The target is a bacterial HTH marR-type domain-containing protein.

Target sequence: METDRESSARKAPPPVRWADLADLILIIAREIQFRGYRDEKALSLSQSEGMVMRHLVAHASATPSQIAAAIGLQRTNVSTVLRDLEGKGLIERHVDPEDRRGVSVHRTRRGADNYALVRKEWGAAVSAAAGGDTSRLDDALALLRSIEAGLTATRPKGNDGPAPGSARQHHI

Starting binder sequence: MEKIKKEEGESNEEFVERLEDSVDLDLLSLEEEEAYVELAKKVMNDEATDEEFDEMMKLIDKIVSQ

This is the structural model for those sequences.
Amino acid sequence: METDRESSARKAPPPVRWADLADLILIIAREIQFRGYRDEKALSLSQSEGMVMRHLVAHASATPSQIAAAIGLQRTNVSTVLRDLEGKGLIERHVDPEDRRGVSVHRTRRGADNYALVRKEWGAAVSAAAGGDTSRLDDALALLRSIEAGLTATRPKGNDGPAPGSARQHHI
Amino acid sequence: MEKIKKEEGESNEEFVERLEDSVDLDLLSLEEEEAYVELAKKVMNDEATDEEFDEMMKLIDKIVSQ
């Protein structure tokens, strides 16, 4: 009996079930991103736009470089996203009166209200797909939050936050 | 800070990534930021003329010289 447990002590590869989870996260994110909204007032957000708005709702202001570092996007990609969000009236870019060379980014009231609507649309889609079953929701959230924290904490530092969806070479 | 130049064997995309790692782009004005983004996108996609590449570098050099 005890021999079977000890023979299993050898170093093993990660369980294939973690790979299944990673596949599902990517598939679910894509499915959420491409759904239409029932509320005609909600302006849809791309994945990068959503990440920026999430940051700006949680933080009063940020520079473009702070946003890039926080969400792991390339600086040029962040600048493009900010221009698009500003064109939609969801953010504003202000010159810091204490540092005339610096720019700070602020969400507008419309931007905060729209992000709340978008989150409602995302939540409704996920809830409907799950059949409204909340019995495992707290455990799922706890696991996903732990994964997010771990991945964020171990972001490749030498590459300074490769942009999600960007094809970057990491062997340099 | 010394001027930053593209290195032999470095792709345009690799060069722009290195610029963004090396230079505080938050020092650009709003007008300069918008110009930089358009130029940098062309450079990264290998679509910039030599003049557009030089325009991008003038913006970078202005920051570095401050």
């Amino acid at each position: 009996m005890e021999t079977d447990r000890e023979s299993s002590a050898r170093k093993a590869p990660p369980p294939v079930r973690w790979a299944d989870l990673a596949d599902l996260i990517l598939i679910i994110a894509r499915e959420i991103q491409f759904r239409g909204y029932r509320d005609e007032k909600a302006l849809s957000l791309s994945q990068s736009e959503g990440m920026v708005m999430r940051h700006l709702v949680a933080h009063a202001s940020a520079t473009p470089s702070q946003i890039a570092a926080a969400i792991g996007l390339q600086r040029t990609n962040v600048s493009t996203v900010l221009r698009d969000l500003e064109g939609k009236g969801l953010i504003e870019r202000h010159v810091d009166p204490e540092d005339r060379r610096g720019v700070s980014v602020h969400r507008t009231r419309r931007g905060a209200d729209n992000y709340a609507l978008v989150r409602k649309e995302w939540g409704a889609a996920v809830s409907a797909a799950a059949g409204g079953d909340t019995s495992r929701l707290d455990d799922a959230l706890a696991l996903l939050r732990s994964i997010e924290a771990g991945l964020t904490a171990t972001r490749p530092k030498g590459n300074d936050g490769p942009a999600p969806g960007s094809a970057r070479q990491h062997h340099i | 800070m010394e001027k930053i130049k593209k290195e032999e064997g470095e792709s345009n995309e690799e060069f722009v990534e290195r610029l963004e790692d090396s230079v505080d782009l938050d020092l650009l004005s709003l007008e300069e930021e918008e110009a930089y983004v358009e130029l940098a996108k062309k450079v990264m996609n290998d679509e910039a003329t030599d003049e557009e590449f030089d325009e991008m570098m003038k913006l970078i050099d202005k920051i570095v010289s401050q």

All structures and binding effects described here were computed, and none was measured.

The first mutant, K41Y, was favored by the calculation and became the incumbent. In the binder's second helix, K41 had placed a positive charge near the target's R83. Tyrosine removed that pairing, rested against target T76 and hydrogen-bonded to N77 and T80. Both the relief of repulsion and the new contacts probably helped.

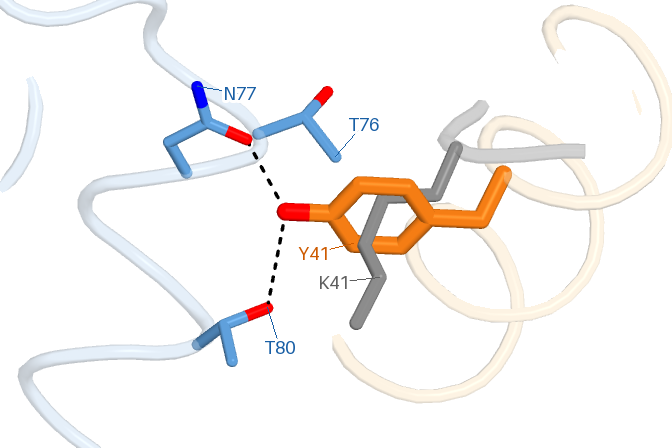
K41Y is shown with the old side chain in gray, the new one in orange, and target T76, N77 and T80 in blue. Dashes in these pictures mark polar contacts in a single prediction; the text follows the consensus of the predictions, so the two can differ.

With E20L+Y41F, the modelled interaction became much weaker. Binder E20, in the first helix, had hydrogen-bonded to target T76 and the backbone of R75 and T76. Leucine cannot make those bonds, and phenylalanine lacks the hydroxyl of Y41. No reliable binding pose emerged, and the two losses could not be separated.

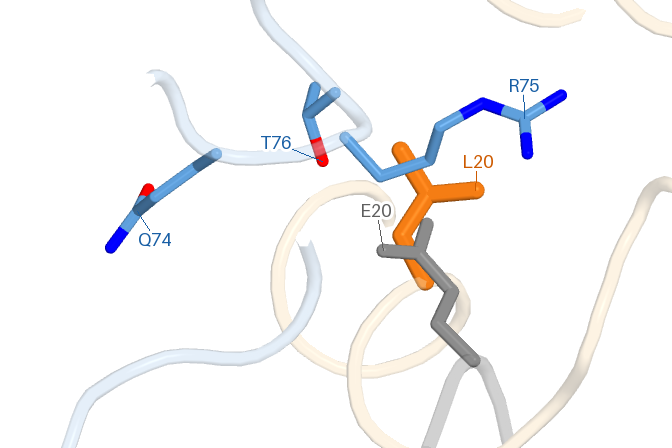
E20L is shown beside target Q74, R75 and T76.

D24Q+D26I was strongly disfavored, and the binder could not be placed with confidence. In the loop between its first two helices, D24 had only grazed target S65, whereas D26 had hydrogen-bonded to T63 and S65 and formed a salt bridge with R75. Putting a hydrocarbon into that polar network was the likelier cause.

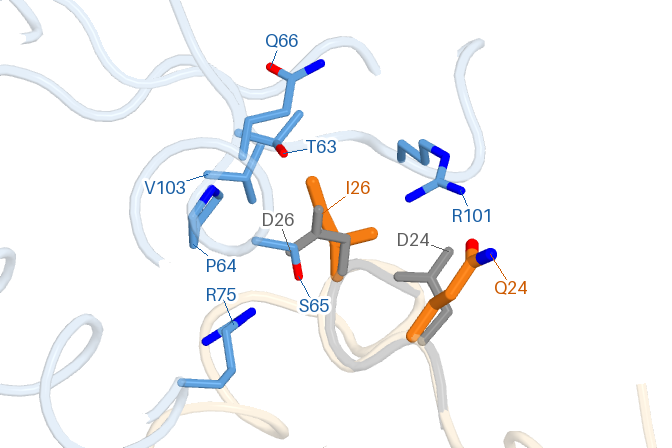
D24Q+D26I is overlaid on the earlier pose, near target T63, S65 and R75.

V23P+L25F+E31K+Y41K was far inferior by the score and gave no dependable pose. It surrendered the tyrosine's contacts and altered loop residue L25, which had held target R75 through packing and a backbone hydrogen bond. The starting binder had docked with K41, so the other substitutions probably contributed.

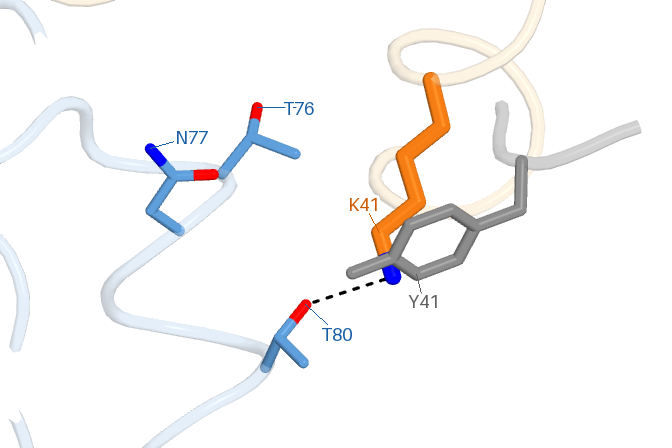
Y41K is shown with target T76, N77 and T80.

V16L+L25F was predicted to destabilize the complex greatly, leaving its geometry uncertain. Binder V16, in the first helix, had merely brushed target Q74. This second setback involving L25F suggested that a ring fits poorly beside target R75, although the substitution was never tested alone.

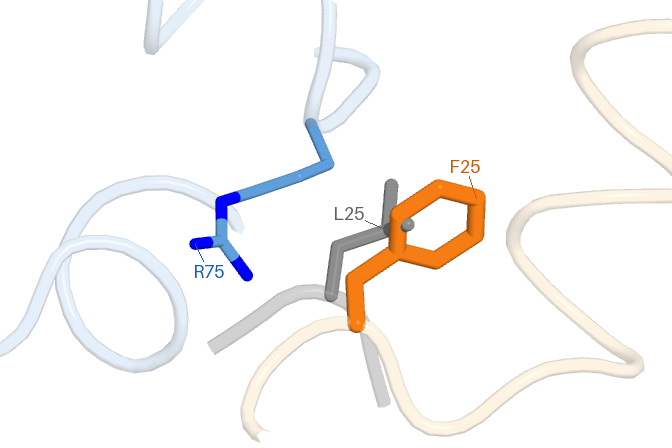
L25F is shown next to target R75.

The calculation heavily disfavored D26W+Y41D. Tryptophan replaced the small carboxylate that had linked target T63, S65 and R75, while aspartate removed the ring lying against target T76. Either could have been costly, and there was no trustworthy pose to inspect.

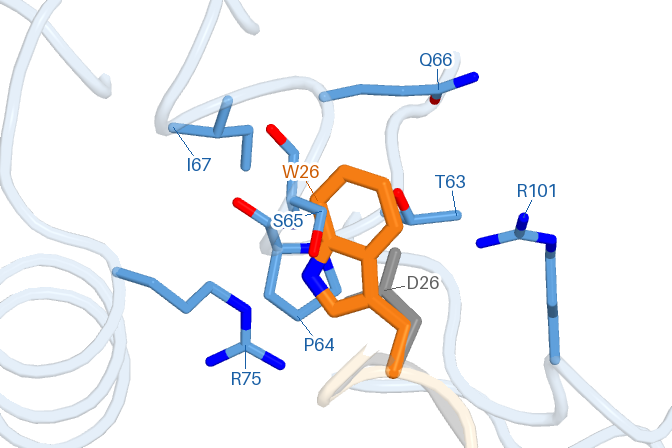
D26W is superimposed on the earlier pose, with target T63, S65 and R75.

E20T+S29T strengthened the modelled interaction and was carried forward. Binder T20 kept contact with target R75 but lost the glutamate's hydrogen bonds, and loop residue T29 lightly touched target R100. Elsewhere, binder D24 gained a hydrogen bond to target S65, while Y41 lost its bond to T80. These mixed changes did not clearly explain the gain.

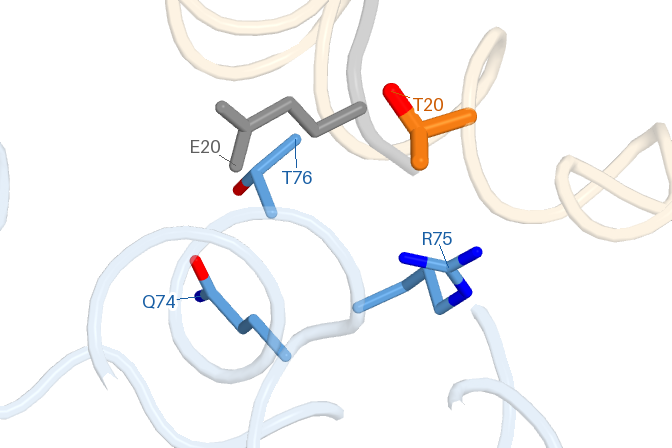
E20T is shown against target Q74, R75 and T76.

E13Q+D24N+L25Y+L27R fell far below the new incumbent by the score, with no convincing placement on the target. It again put a ring at binder position 25, neutralized D24 and introduced a positive charge where L27 had skimmed target R101. Crowding or repulsion in the loop may have been responsible.

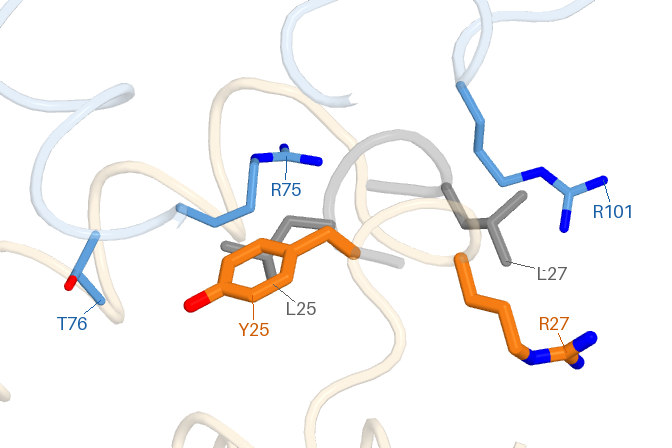
L25Y and L27R are shown with target R75, T76 and R101.

E13Q+M44A was disfavored by the calculation. Binder position 13 had no persistent target contact before or after, while alanine removed the second helix's faint M44 contact with target T76. The bond from binder D24 to target S65 also disappeared, but these small changes offered only a partial explanation.

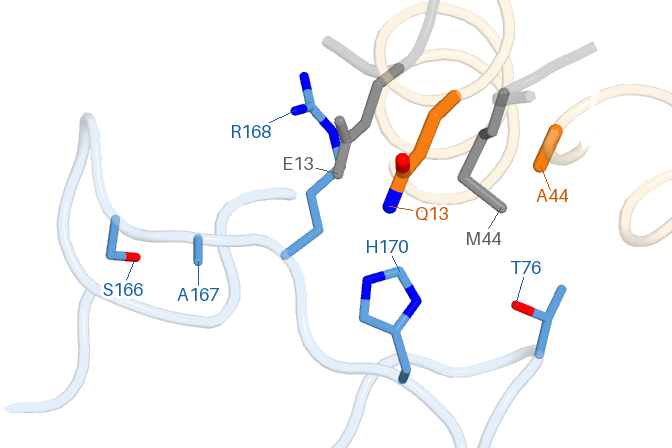
E13Q+M44A is shown with target T76, S166, A167, R168 and H170.

The modelled interaction weakened with E13W+Y41M. Binder Y41 had been nestled against target T76 and I172, whereas methionine only just reached T80, and W13 found no steady partner. Binder V37 gained contact with target S79, but D24 lost its bond to S65. A flexible chain seemed a poor replacement for the tyrosine ring.

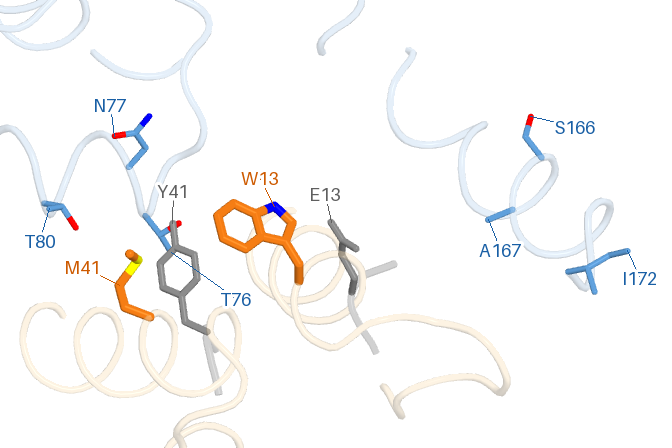
E13W+Y41M is shown with target residues including T76, N77, T80 and I172.

T20D+L28F was predicted to stabilize the complex and became the incumbent. Binder D20 hydrogen-bonded to target Q74 and T76, including the T76 backbone, while loop residue F28 made only glancing contacts with target R100, R101 and V103. The pose shifted: binder L25 regained its backbone bond to R75, T29 settled against R101 and L30 met V103, although D24 lost its bond to S65. The short carboxylate plausibly suited this cluster of hydrogen-bond donors, but F28 may have shared the credit.

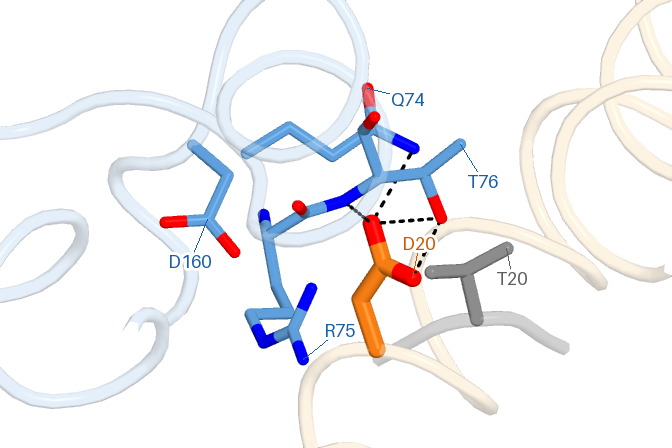
T20D is shown among target Q74, R75, T76 and D160.

V16S+D26T made the modelled interaction much weaker, and no reliable pose remained. Binder V16 had made only marginal contacts with target Q74 and T76. Threonine at position 26 could still hydrogen-bond but could not form a salt bridge with target R75, hinting that polarity alone was insufficient there.

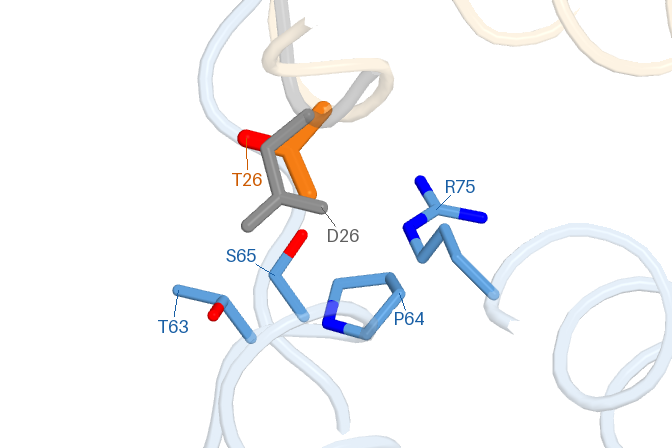
D26T is laid over the earlier pose, beside target T63, P64, S65 and R75.

E17I left the predicted binding essentially unchanged and was not adopted. This first-helix position grazed target Q74 and D160 with either side chain, and isoleucine added only fleeting touches to G158, G161 and R168, consistent with a peripheral site.

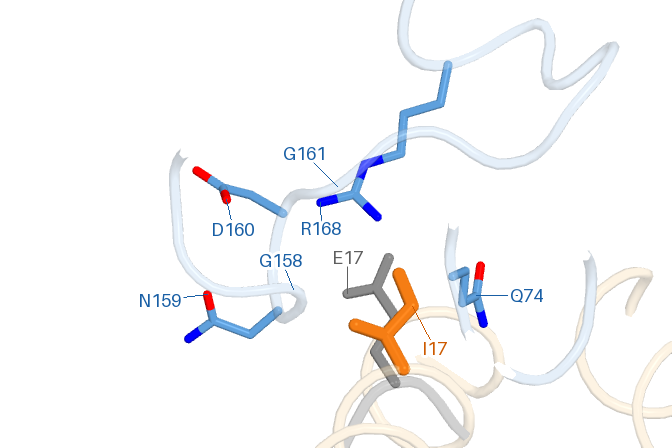
E17I is shown with target residues including Q74, G158, D160 and R168.

D20E+E32D was markedly inferior by the score. Binder E20 still hydrogen-bonded to target Q74 and T76, but shortening E32 in the second helix broke its salt bridge with target R101. Binder T29 also lost its packing against R101, while L27 gained contact there and M44 met target T76. Insufficient reach at position 32 was the most visible explanation, though the longer residue at 20 may also have mattered.

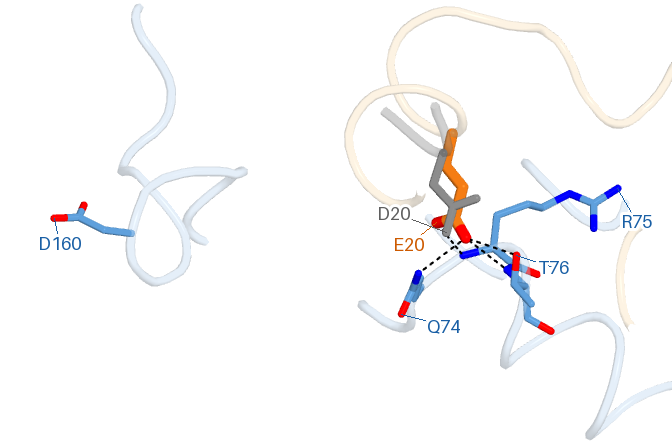
D20E is shown near target Q74, R75, T76 and D160.

The calculation favored M1S+E17I+L27Q+E33D, and all four substitutions entered the incumbent. In the second helix, D33 preserved the glutamate's salt bridge with target R75 and hydrogen bond to S79. Binder Q27 kept the backbone bond to target R101, I17 brushed Q74, and S1 had no lasting contact. A shorter acid at 33 might hold its partners with less flexibility to lose, but the contacts did not reveal the source of the gain.

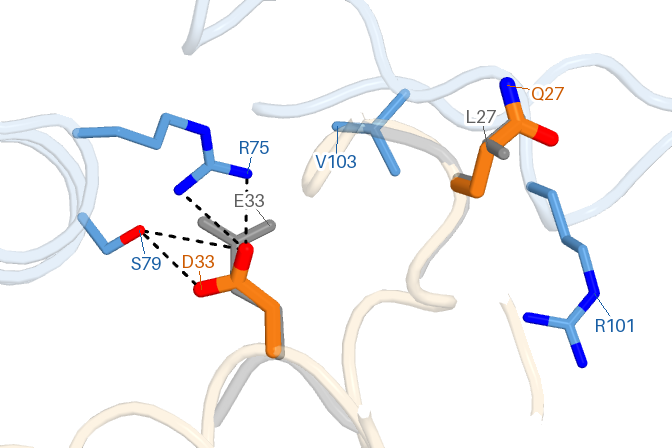
E33D and L27Q are shown with target R75, S79, R101 and V103.

S22T was neutral by the score, so the incumbent stayed. Neither side chain at this first-helix position engaged the target steadily.

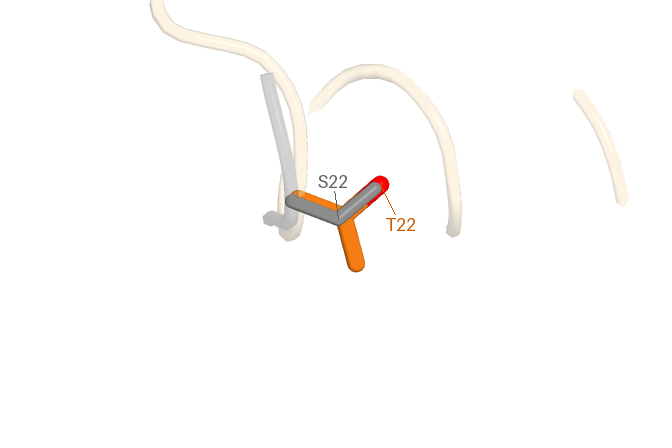
S22T is shown with no target residue close enough to draw.

T29A was predicted to destabilize the complex severely, and its pose was uncertain. Binder T29 had lain against target R100 and R101. Because serine had supported docking earlier without steady contact, the missing hydroxyl may also have mattered, perhaps as a cap for the start of the second helix.

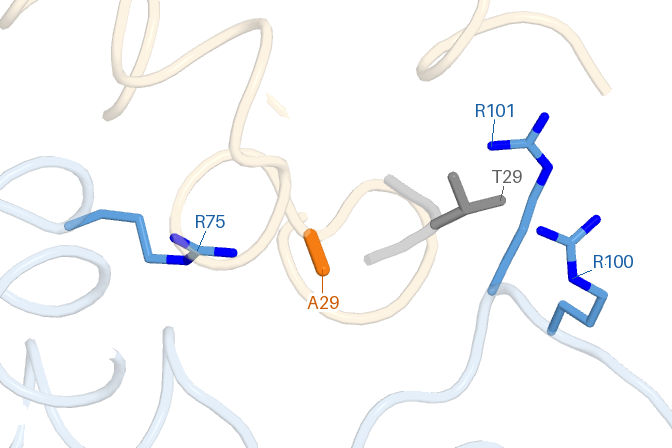
T29A is placed onto the earlier pose, with target R75, R100 and R101.

The best design overall carried M1S+E17I+E20D+L27Q+L28F+S29T+E33D+K41Y. It was far superior to the start by the score, and its interface was predicted with confidence.

Final binder sequence: SEKIKKEEGESNEEFVIRLDDSVDLDQFTLEEDEAYVELAYKVMNDEATDEEFDEMMKLIDKIVSQ

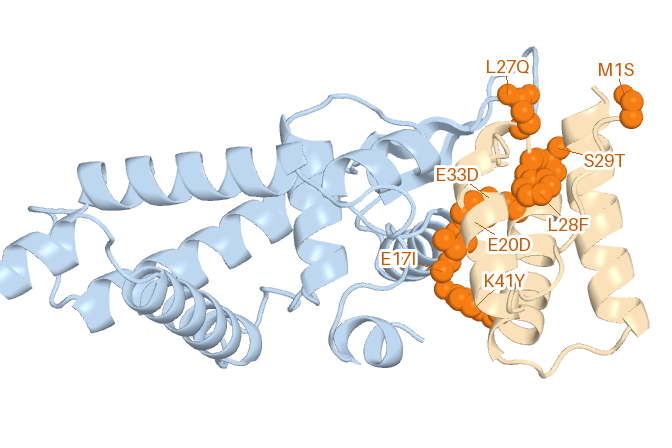
The final complex is shown with the target in pale blue, the binder in pale orange and side chains that differ from the start as orange spheres.

Against this target, the predictions favored a binder that meets exposed arginines and hydroxyl groups with well-placed acids. Binder D26 bound target T63, S65 and R75, D33 joined R75 to S79, and D20 hydrogen-bonded along Q74 to T76. The longer glutamates at binder positions 32 and 34 reached target R101 and R93, respectively. Around these acids, the calculation preferred leucine at 25 against target R75, threonine at 29 beside R100 and R101, and tyrosine at 41 to combine packing on T76 with hydrogen bonds to N77 and T80.

The clearest substitution to avoid was alanine at 29, which was tested alone. Mutants that replaced D26 or Y41, put an aromatic ring at 25 or leucine at 20, or shortened E32 were also disfavored, though each carried other substitutions. Positions 17 and 22 appeared tolerant of the changes tried.